A three-helix minibinder against a Bacillus cereus antirepressor-domain protein

The target was the antirepressor protein ant N-terminal domain-containing protein from Bacillus cereus, possibly a single domain of it. The site was a largely helical surface of hydrophobic patches with polar and charged edges. All structures and binding outcomes here were predicted computationally, not measured.

Target sequence: MKKQTIVDESEQKVVAVEQQLVNFNGAEIMAVKANDEKVYVGVKWVCQGIGLSDDQMKNERKKIQSDLVFRSGWVKLRLPTNGGMQEVICIELQYIPLWLAKISISPNMKLNQPQVTGNLVMYQQRITNALAEAFNFQKESSEMMQESLKKFLV

Starting binder, 63 residues: MSDESVGRVATATRFFLLFITGDDPARASREMYKVVARMTPEEEHAFARRASEAMLELGRALQ

A model of the two together, with the target as the first chain:
Amino acid sequence: MKKQTIVDESEQKVVAVEQQLVNFNGAEIMAVKANDEKVYVGVKWVCQGIGLSDDQMKNERKKIQSDLVFRSGWVKLRLPTNGGMQEVICIELQYIPLWLAKISISPNMKLNQPQVTGNLVMYQQRITNALAEAFNFQKESSEMMQESLKKFLV
Amino acid sequence: MSDESVGRVATATRFFLLFITGDDPARASREMYKVVARMTPEEEHAFARRASEAMLELGRALQ
Repeated sequence: MKKQTIVDESEQKVVAVEQQLVNFNGAEIMAVKANDEKVYVGVKWVCQGIGLSDDQMKNERKKIQSDLVFRSGWVKLRLPTNGGMQEVICIELQYIPLWLAKISISPNMKLNQPQVTGNLVMYQQRITNALAEAFNFQKESSEMMQESLKKFLV
Repeated sequence: MSDESVGRVATATRFFLLFITGDDPARASREMYKVVARMTPEEEHAFARRASEAMLELGRALQ
């Protein structure tokens, strides 16, 4: 895992201060701490990890920018991509569960895009580990995990 | 929130936890989507808070 500190001279703008690009078996998740002291997740990497097409990714970006709940929780951040430093859309970490819940997995998608359905299982494991890494969490026993799950099932 | 709203948020949170920890994440995702589709913005904010807290708690428990 690689950490970078990014400083942007746009003083009234949300900018990345530290980033972590987390790799799990070829999938990449970009977690970013910004100067507003919030943690963001790069939308591009999540969409690629679950296998969305370019058109589907464009639709997700539009949805994030217009949704009544998400629209106050996204920013554009300059981050390193394969094409160099680019402004990319990021969403606050707290909204990731809601955003994933709003991505439609239809029966038609299962038949026509089985890779997307399969990637949800792999993404499940990667997002948990990536979040632990981004928040400096460590692994615990499965007994402690089950107790934590019980706390939140009600 | 009303009792119905509390119930929807709890149900969505449960399916989110099953999505990240369970053995049938595709089903959990579909059920989560159905519940979230019925939410108001206030319920969506509550679900986001509950689910993200659960995710962070799981991360701490993995320490």

At the start, binder helix 1 touched target P97, L149 and F152, helix 2 lay over target A101 and K102, and helix 3 stretched from target V69 across L98 toward F137. A script chose edits to the binder, and each candidate was compared with the reference, the best design so far, initially the starting binder.

The first candidate, F16L in helix 1, came out far behind in the prediction. Binder F16 had rested on target P97, whereas leucine only grazed P97 and Q94. The binder shifted, and its M32 and Y33 lost their packing on target A101 and K102. A flat aromatic ring stacks well on proline and may have steadied this pose.

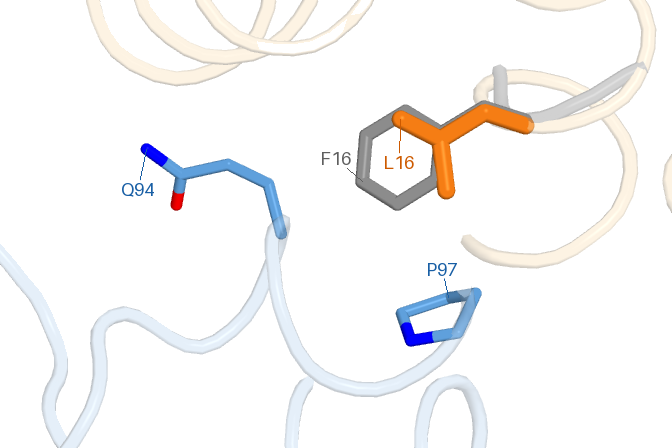
F16L by target Q94 and P97 (blue), with the old side chain gray, the new one orange and the old binder overlaid on the new pose. Dashes in these pictures mark polar contacts in a single prediction; the text follows the consensus of the predictions, so the two can differ.

L62V, at the end of helix 3, came out level in the prediction and was not kept. Leucine had lain against target K139, E140 and M145, while the shorter valine just brushed target N129. That packing was apparently dispensable.

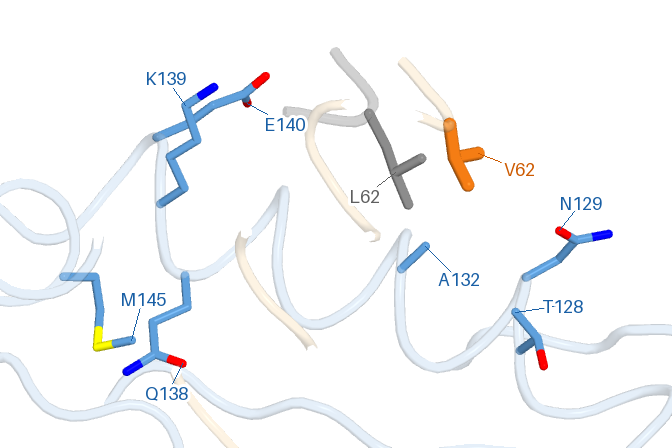
L62V with target N129, K139, E140 and M145.

Together, F19Y, R30D and Q63E came out far behind in the prediction. The binder took a different pose, with position 19 moving from the edge of target Q124 to the edge of A101 and K102. Binder R30 had sat near the like-charged target K110, but reversing its charge produced no lasting contact. Binder E63 made none either. The loss could not be assigned to one edit.

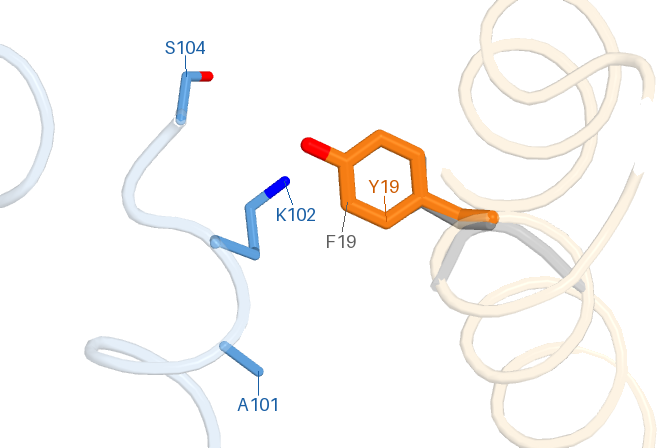
F19Y with target A101, K102 and S104, the old binder overlaid on the new pose.

With Q63W at the C-terminus, the candidate came out behind in the prediction. Glutamine had lightly touched target N136, F137 and Q138, and tryptophan settled against F137. Pairing aromatic rings is usually favorable, so the contacts did not explain the decline.

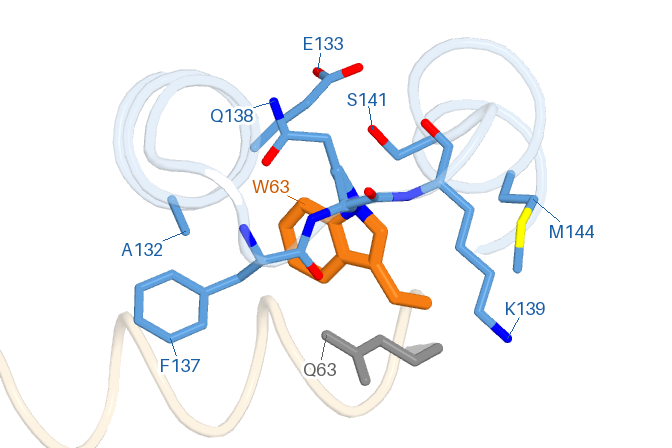
Q63W with target F137, Q138 and K139, the old binder overlaid on the new pose.

F16Y came out far behind in the prediction. Tyrosine still lay on target P97, but the pose shifted and binder M32 left target A101. A ring alone was evidently insufficient, and the added hydroxyl may have been awkward to bury.

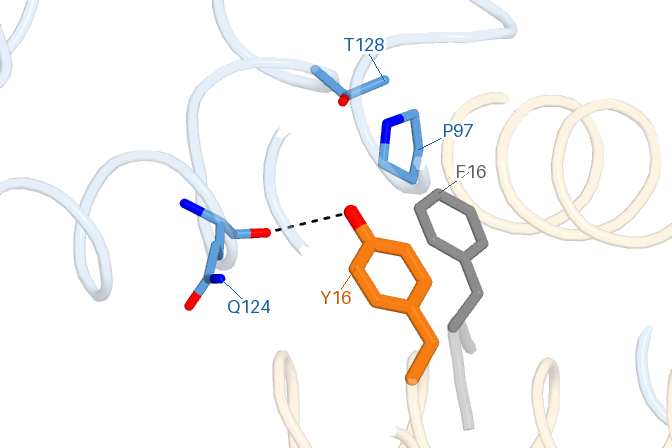
F16Y with target P97, Q124 and T128.

The prediction also put I20A, in helix 1, far behind. Isoleucine had only skimmed target T128, yet with alanine the binder could not be placed reliably. The larger side chain may have supported the binder's own fold.

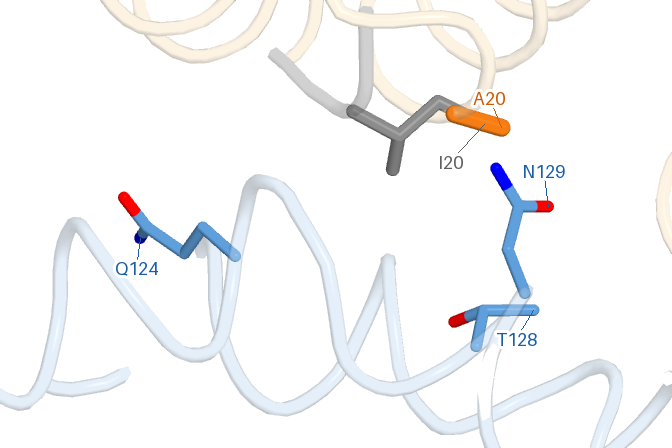
I20A with target Q124, T128 and N129.

A candidate combining G22L in a loop with H45L and A48Y in helix 3 came out far behind in the prediction. Binder G22 had made no stable contact, H45 had covered target V69 and Y95, and A48 had fitted against Y95. No dependable pose emerged. Crowding by tyrosine or the loss of a flexible glycine could have contributed, but neither was isolated.

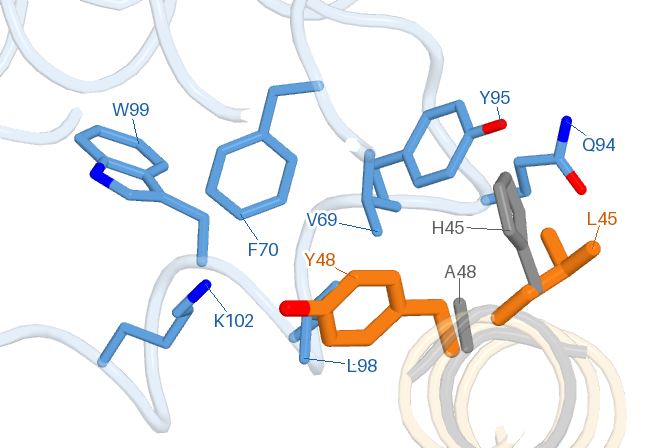
A48Y and H45L overlaid on the earlier pose, with target V69, Q94, Y95 and L98.

On its own, Q63E came out far behind in the prediction. Glutamine's light contacts with target N136, F137 and Q138 gave way to an uncertain placement of the whole binder. Such slight contacts hardly explained this, although the edit could have been enough to account for the earlier loss alongside F19Y and R30D.

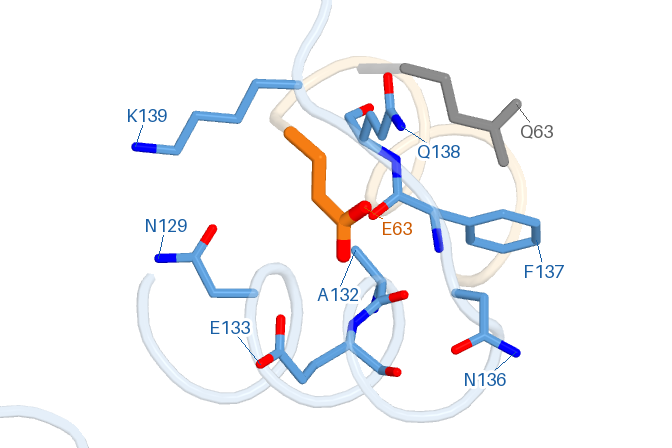
Q63E overlaid on the earlier pose, with target N136, F137 and Q138.

Y33K, in helix 2, came out ahead in the prediction and became the reference. Tyrosine had leaned on target K102 and S104. Lysine instead lay along target A101 and hydrogen-bonded to the backbone of A101 and I103, while binder L56 gained target L93. Carbonyls exposed at the end of a helix welcome a positive donor, which probably explained the gain.

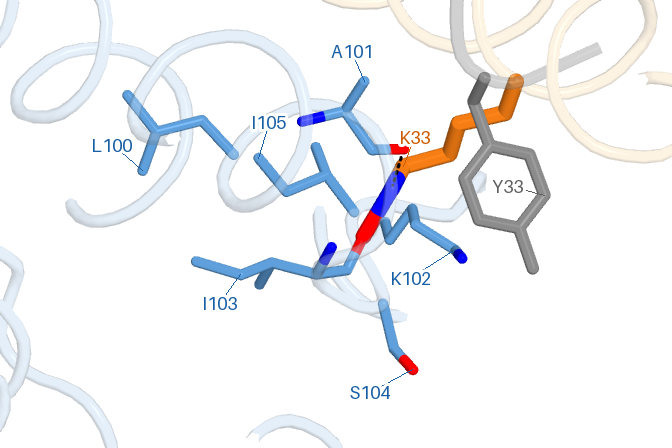
Y33K with target A101, K102, I103 and S104.

F47V, R49Q and R50M, all in helix 3, came out far behind in the prediction, and the complex had no trustworthy arrangement. Binder F47 had covered target L98, whereas R49 had no lasting contact and R50 merely grazed target F152. Losing the large hydrophobic ring was a plausible cause, though it was not tested separately.

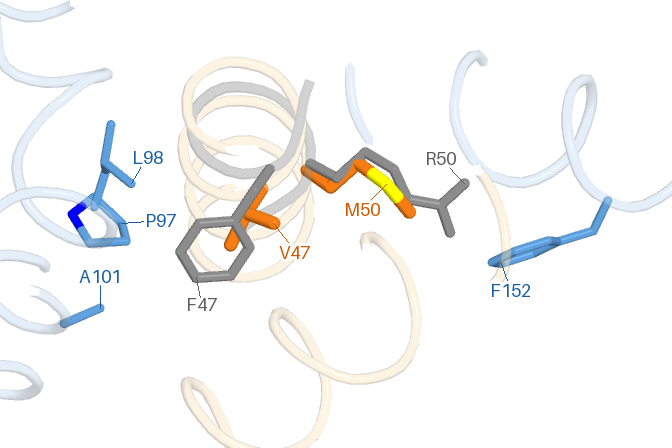
F47V and R50M overlaid on the earlier pose, with target P97, L98, A101 and F152.

The candidate with F19A came out ahead in the prediction and became the reference, keeping Y33K. In the preceding reference, this helix 1 phenylalanine had pressed on target L120, V121 and Q124, while alanine only brushed Q124 and Q125. Elsewhere, binder S29 gained a hydrogen bond to target Q124, and binder L17 and E44 packed against target L149 and K102, respectively, although binder H45 lost a hydrogen bond to target Y95. Removing bulk may have let the helices seat better.

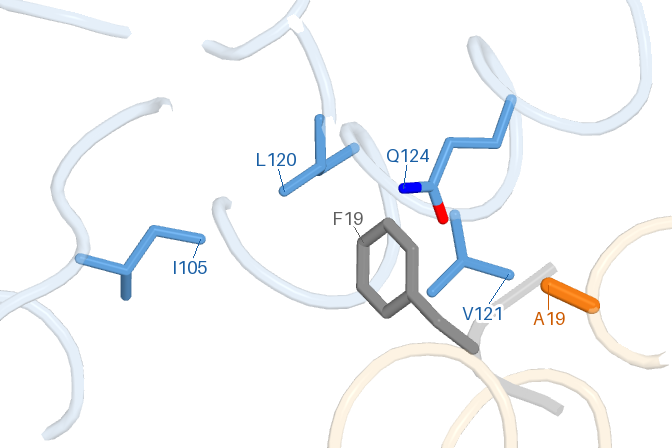
F19A with target L120, V121 and Q124.

Tried on this reference, F16L came out far behind in the prediction again. Phenylalanine's contact with target P97 vanished without a steady replacement, and binder M55 and L56 lost target L93. As before, shrinking this side chain seemed to unsettle other helices.

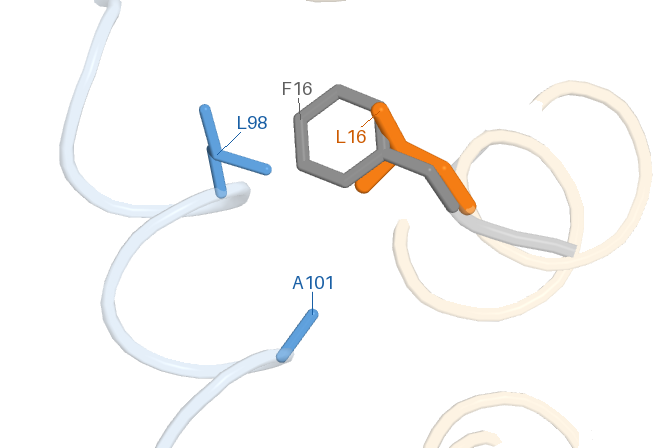
F16L with target L98 and A101, the old binder overlaid on the new pose.

M32Q in helix 2, with F47Y and R60N in helix 3, came out far behind in the prediction. Binder Q32 kept target A101 and added a hydrogen bond to Q124. Binder Y47 kept target P97 and L98, and N60 bonded to the backbone of target Q138, which arginine had only grazed. Binder V36 lost target K102. Burying more polar groups at 32 and 47 may have cost more than the new bonds returned, but the edits were not separated.

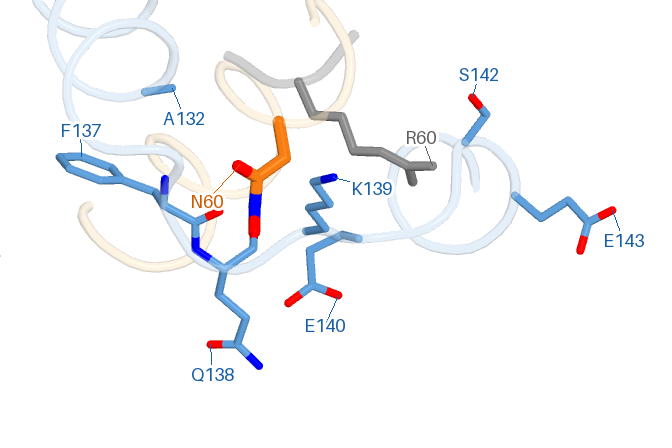
R60N with target F137, Q138 and K139.

For T21V, at the end of helix 1, the prediction came out far behind the reference. Threonine had held no steady contact in that design, and valine reached target L149. However, binder P25 lost target V121 and binder Q63 lost target A132. The threonine hydroxyl may have helped shape the following turn.

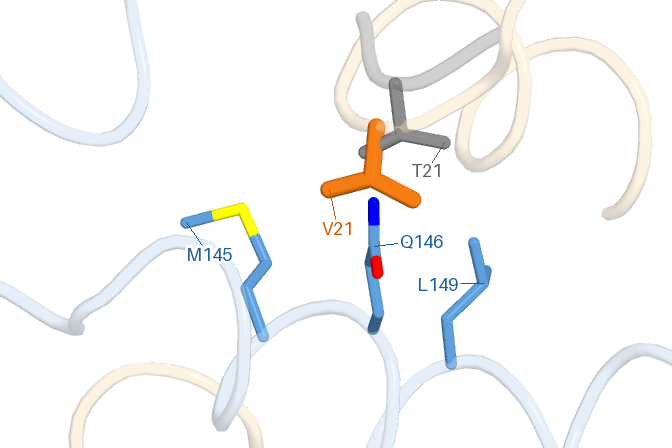
T21V with target M145, Q146 and L149.

E57Q, in helix 3, came out far behind in the prediction. The side chain moved from target L149 to M145, while binder L17, S29 and M55 lost target L149, Q124 and L93, respectively. The negative charge may have mattered, although its starting salt bridge to target K151 was already absent from the reference.

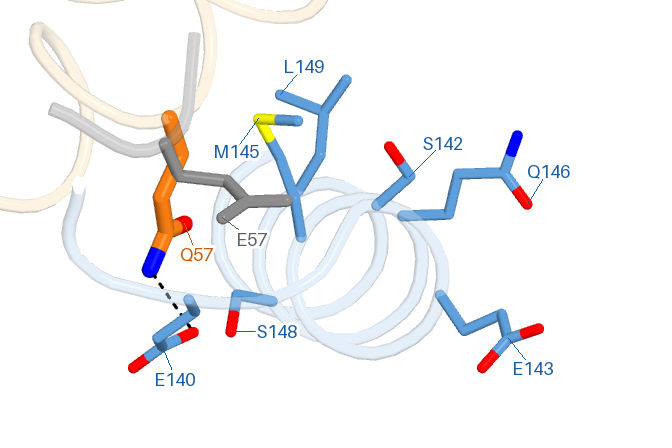
E57Q with target M145, Q146 and L149.

Combined, V36W, H45W and L56N came out far behind in the prediction, leaving the pose unresolved. Binder V36 had fitted against target A101 and K102, H45 against V69 and Y95, and L56 against L93 and F137. The tryptophans may have been too bulky, or asparagine too polar, and the causes could not be distinguished.

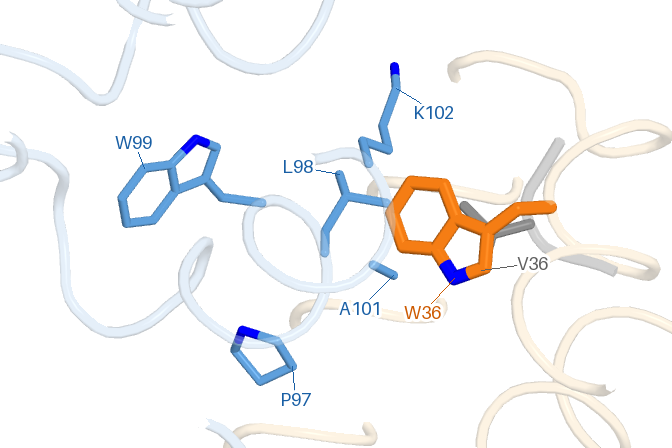
V36W overlaid on the earlier pose, with target L98, A101 and K102.

L56K, in helix 3, likewise came out far behind in the prediction. Leucine had bridged target L93 and F137, but lysine found no stable partner. The binder shifted, and its P25, S29 and M32 all lost contacts. A charged group probably suited this hydrophobic spot poorly.

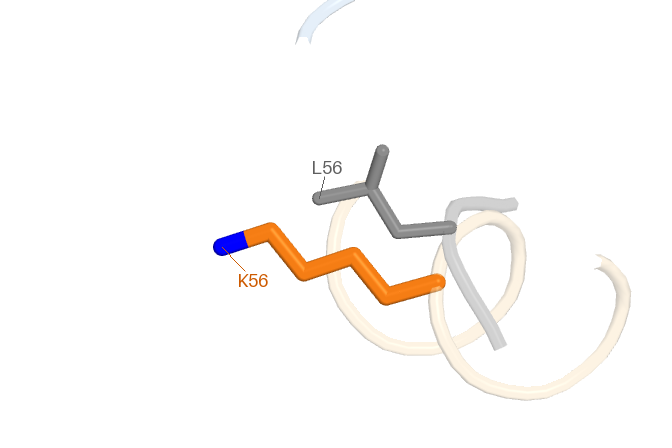
L56K with the old binder overlaid on the new pose and no target residue close enough to draw.

T13V, F16L and H45R together came out ahead in the prediction and were carried forward. Position 13 lost its faint contact with target F152, binder L16 only skimmed target P97 and Q124, and binder R45 kept target V69 but not Y95. In a shifted pose, binder L18 gained target F152, A48 gained Q94 and A54 gained M145, while binder P25, V36 and M55 each gave up some packing. Since F16L alone had fallen far behind on the same reference, T13V, H45R or both apparently changed what position 16 needed.

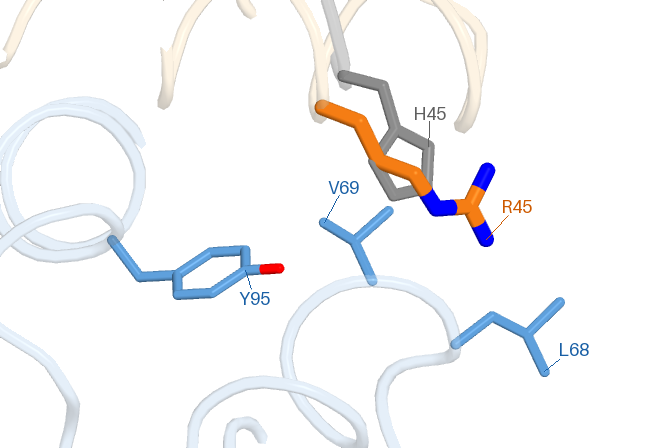
H45R with target L68, V69 and Y95.

That candidate was the best overall, carrying T13V, F16L, F19A, Y33K and H45R. It came out far ahead of the start in the prediction, with a confidently modelled interface.

Final binder: MSDESVGRVATAVRFLLLAITGDDPARASREMKKVVARMTPEEERAFARRASEAMLELGRALQ

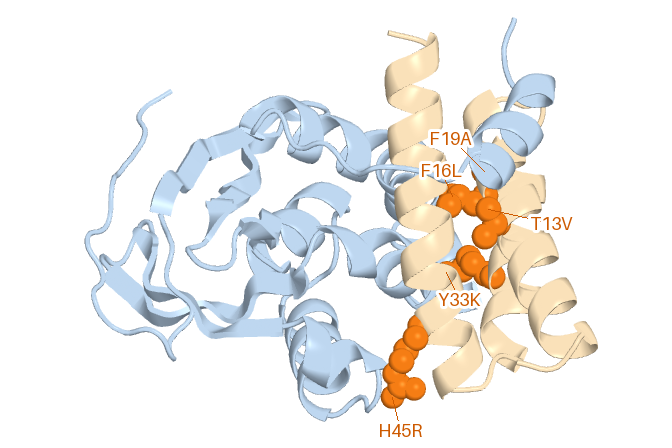
The final complex, with the target pale blue, the binder pale orange and side chains differing from the start as orange spheres.

The predictions favored hydrophobic coverage of target P97, L98 and A101, supplied by binder F47, M55, M32 and V36 and the small A48 and A51. Binder L17 and L18 covered target F152, and L58, A61 and L62 gathered around target L153. At the polar edges, binder E44 formed a salt bridge with target K102, and binder S29 hydrogen-bonded to target Q124. Most of these positions were never edited singly.

The more direct evidence favored lysine at binder position 33 for the target backbone at A101 and I103, a small residue at 19 beside target Q125, leucine at 56 against target F137, and glutamate at 57, which ended up bonded to target S141. The predictions argued against shrinking binder I20, replacing T21 with valine, placing lysine at 56, neutralizing E57, or putting glutamate or tryptophan at 63. At position 16 they favored phenylalanine over leucine or tyrosine as single edits, with leucine coming out ahead only alongside T13V and H45R.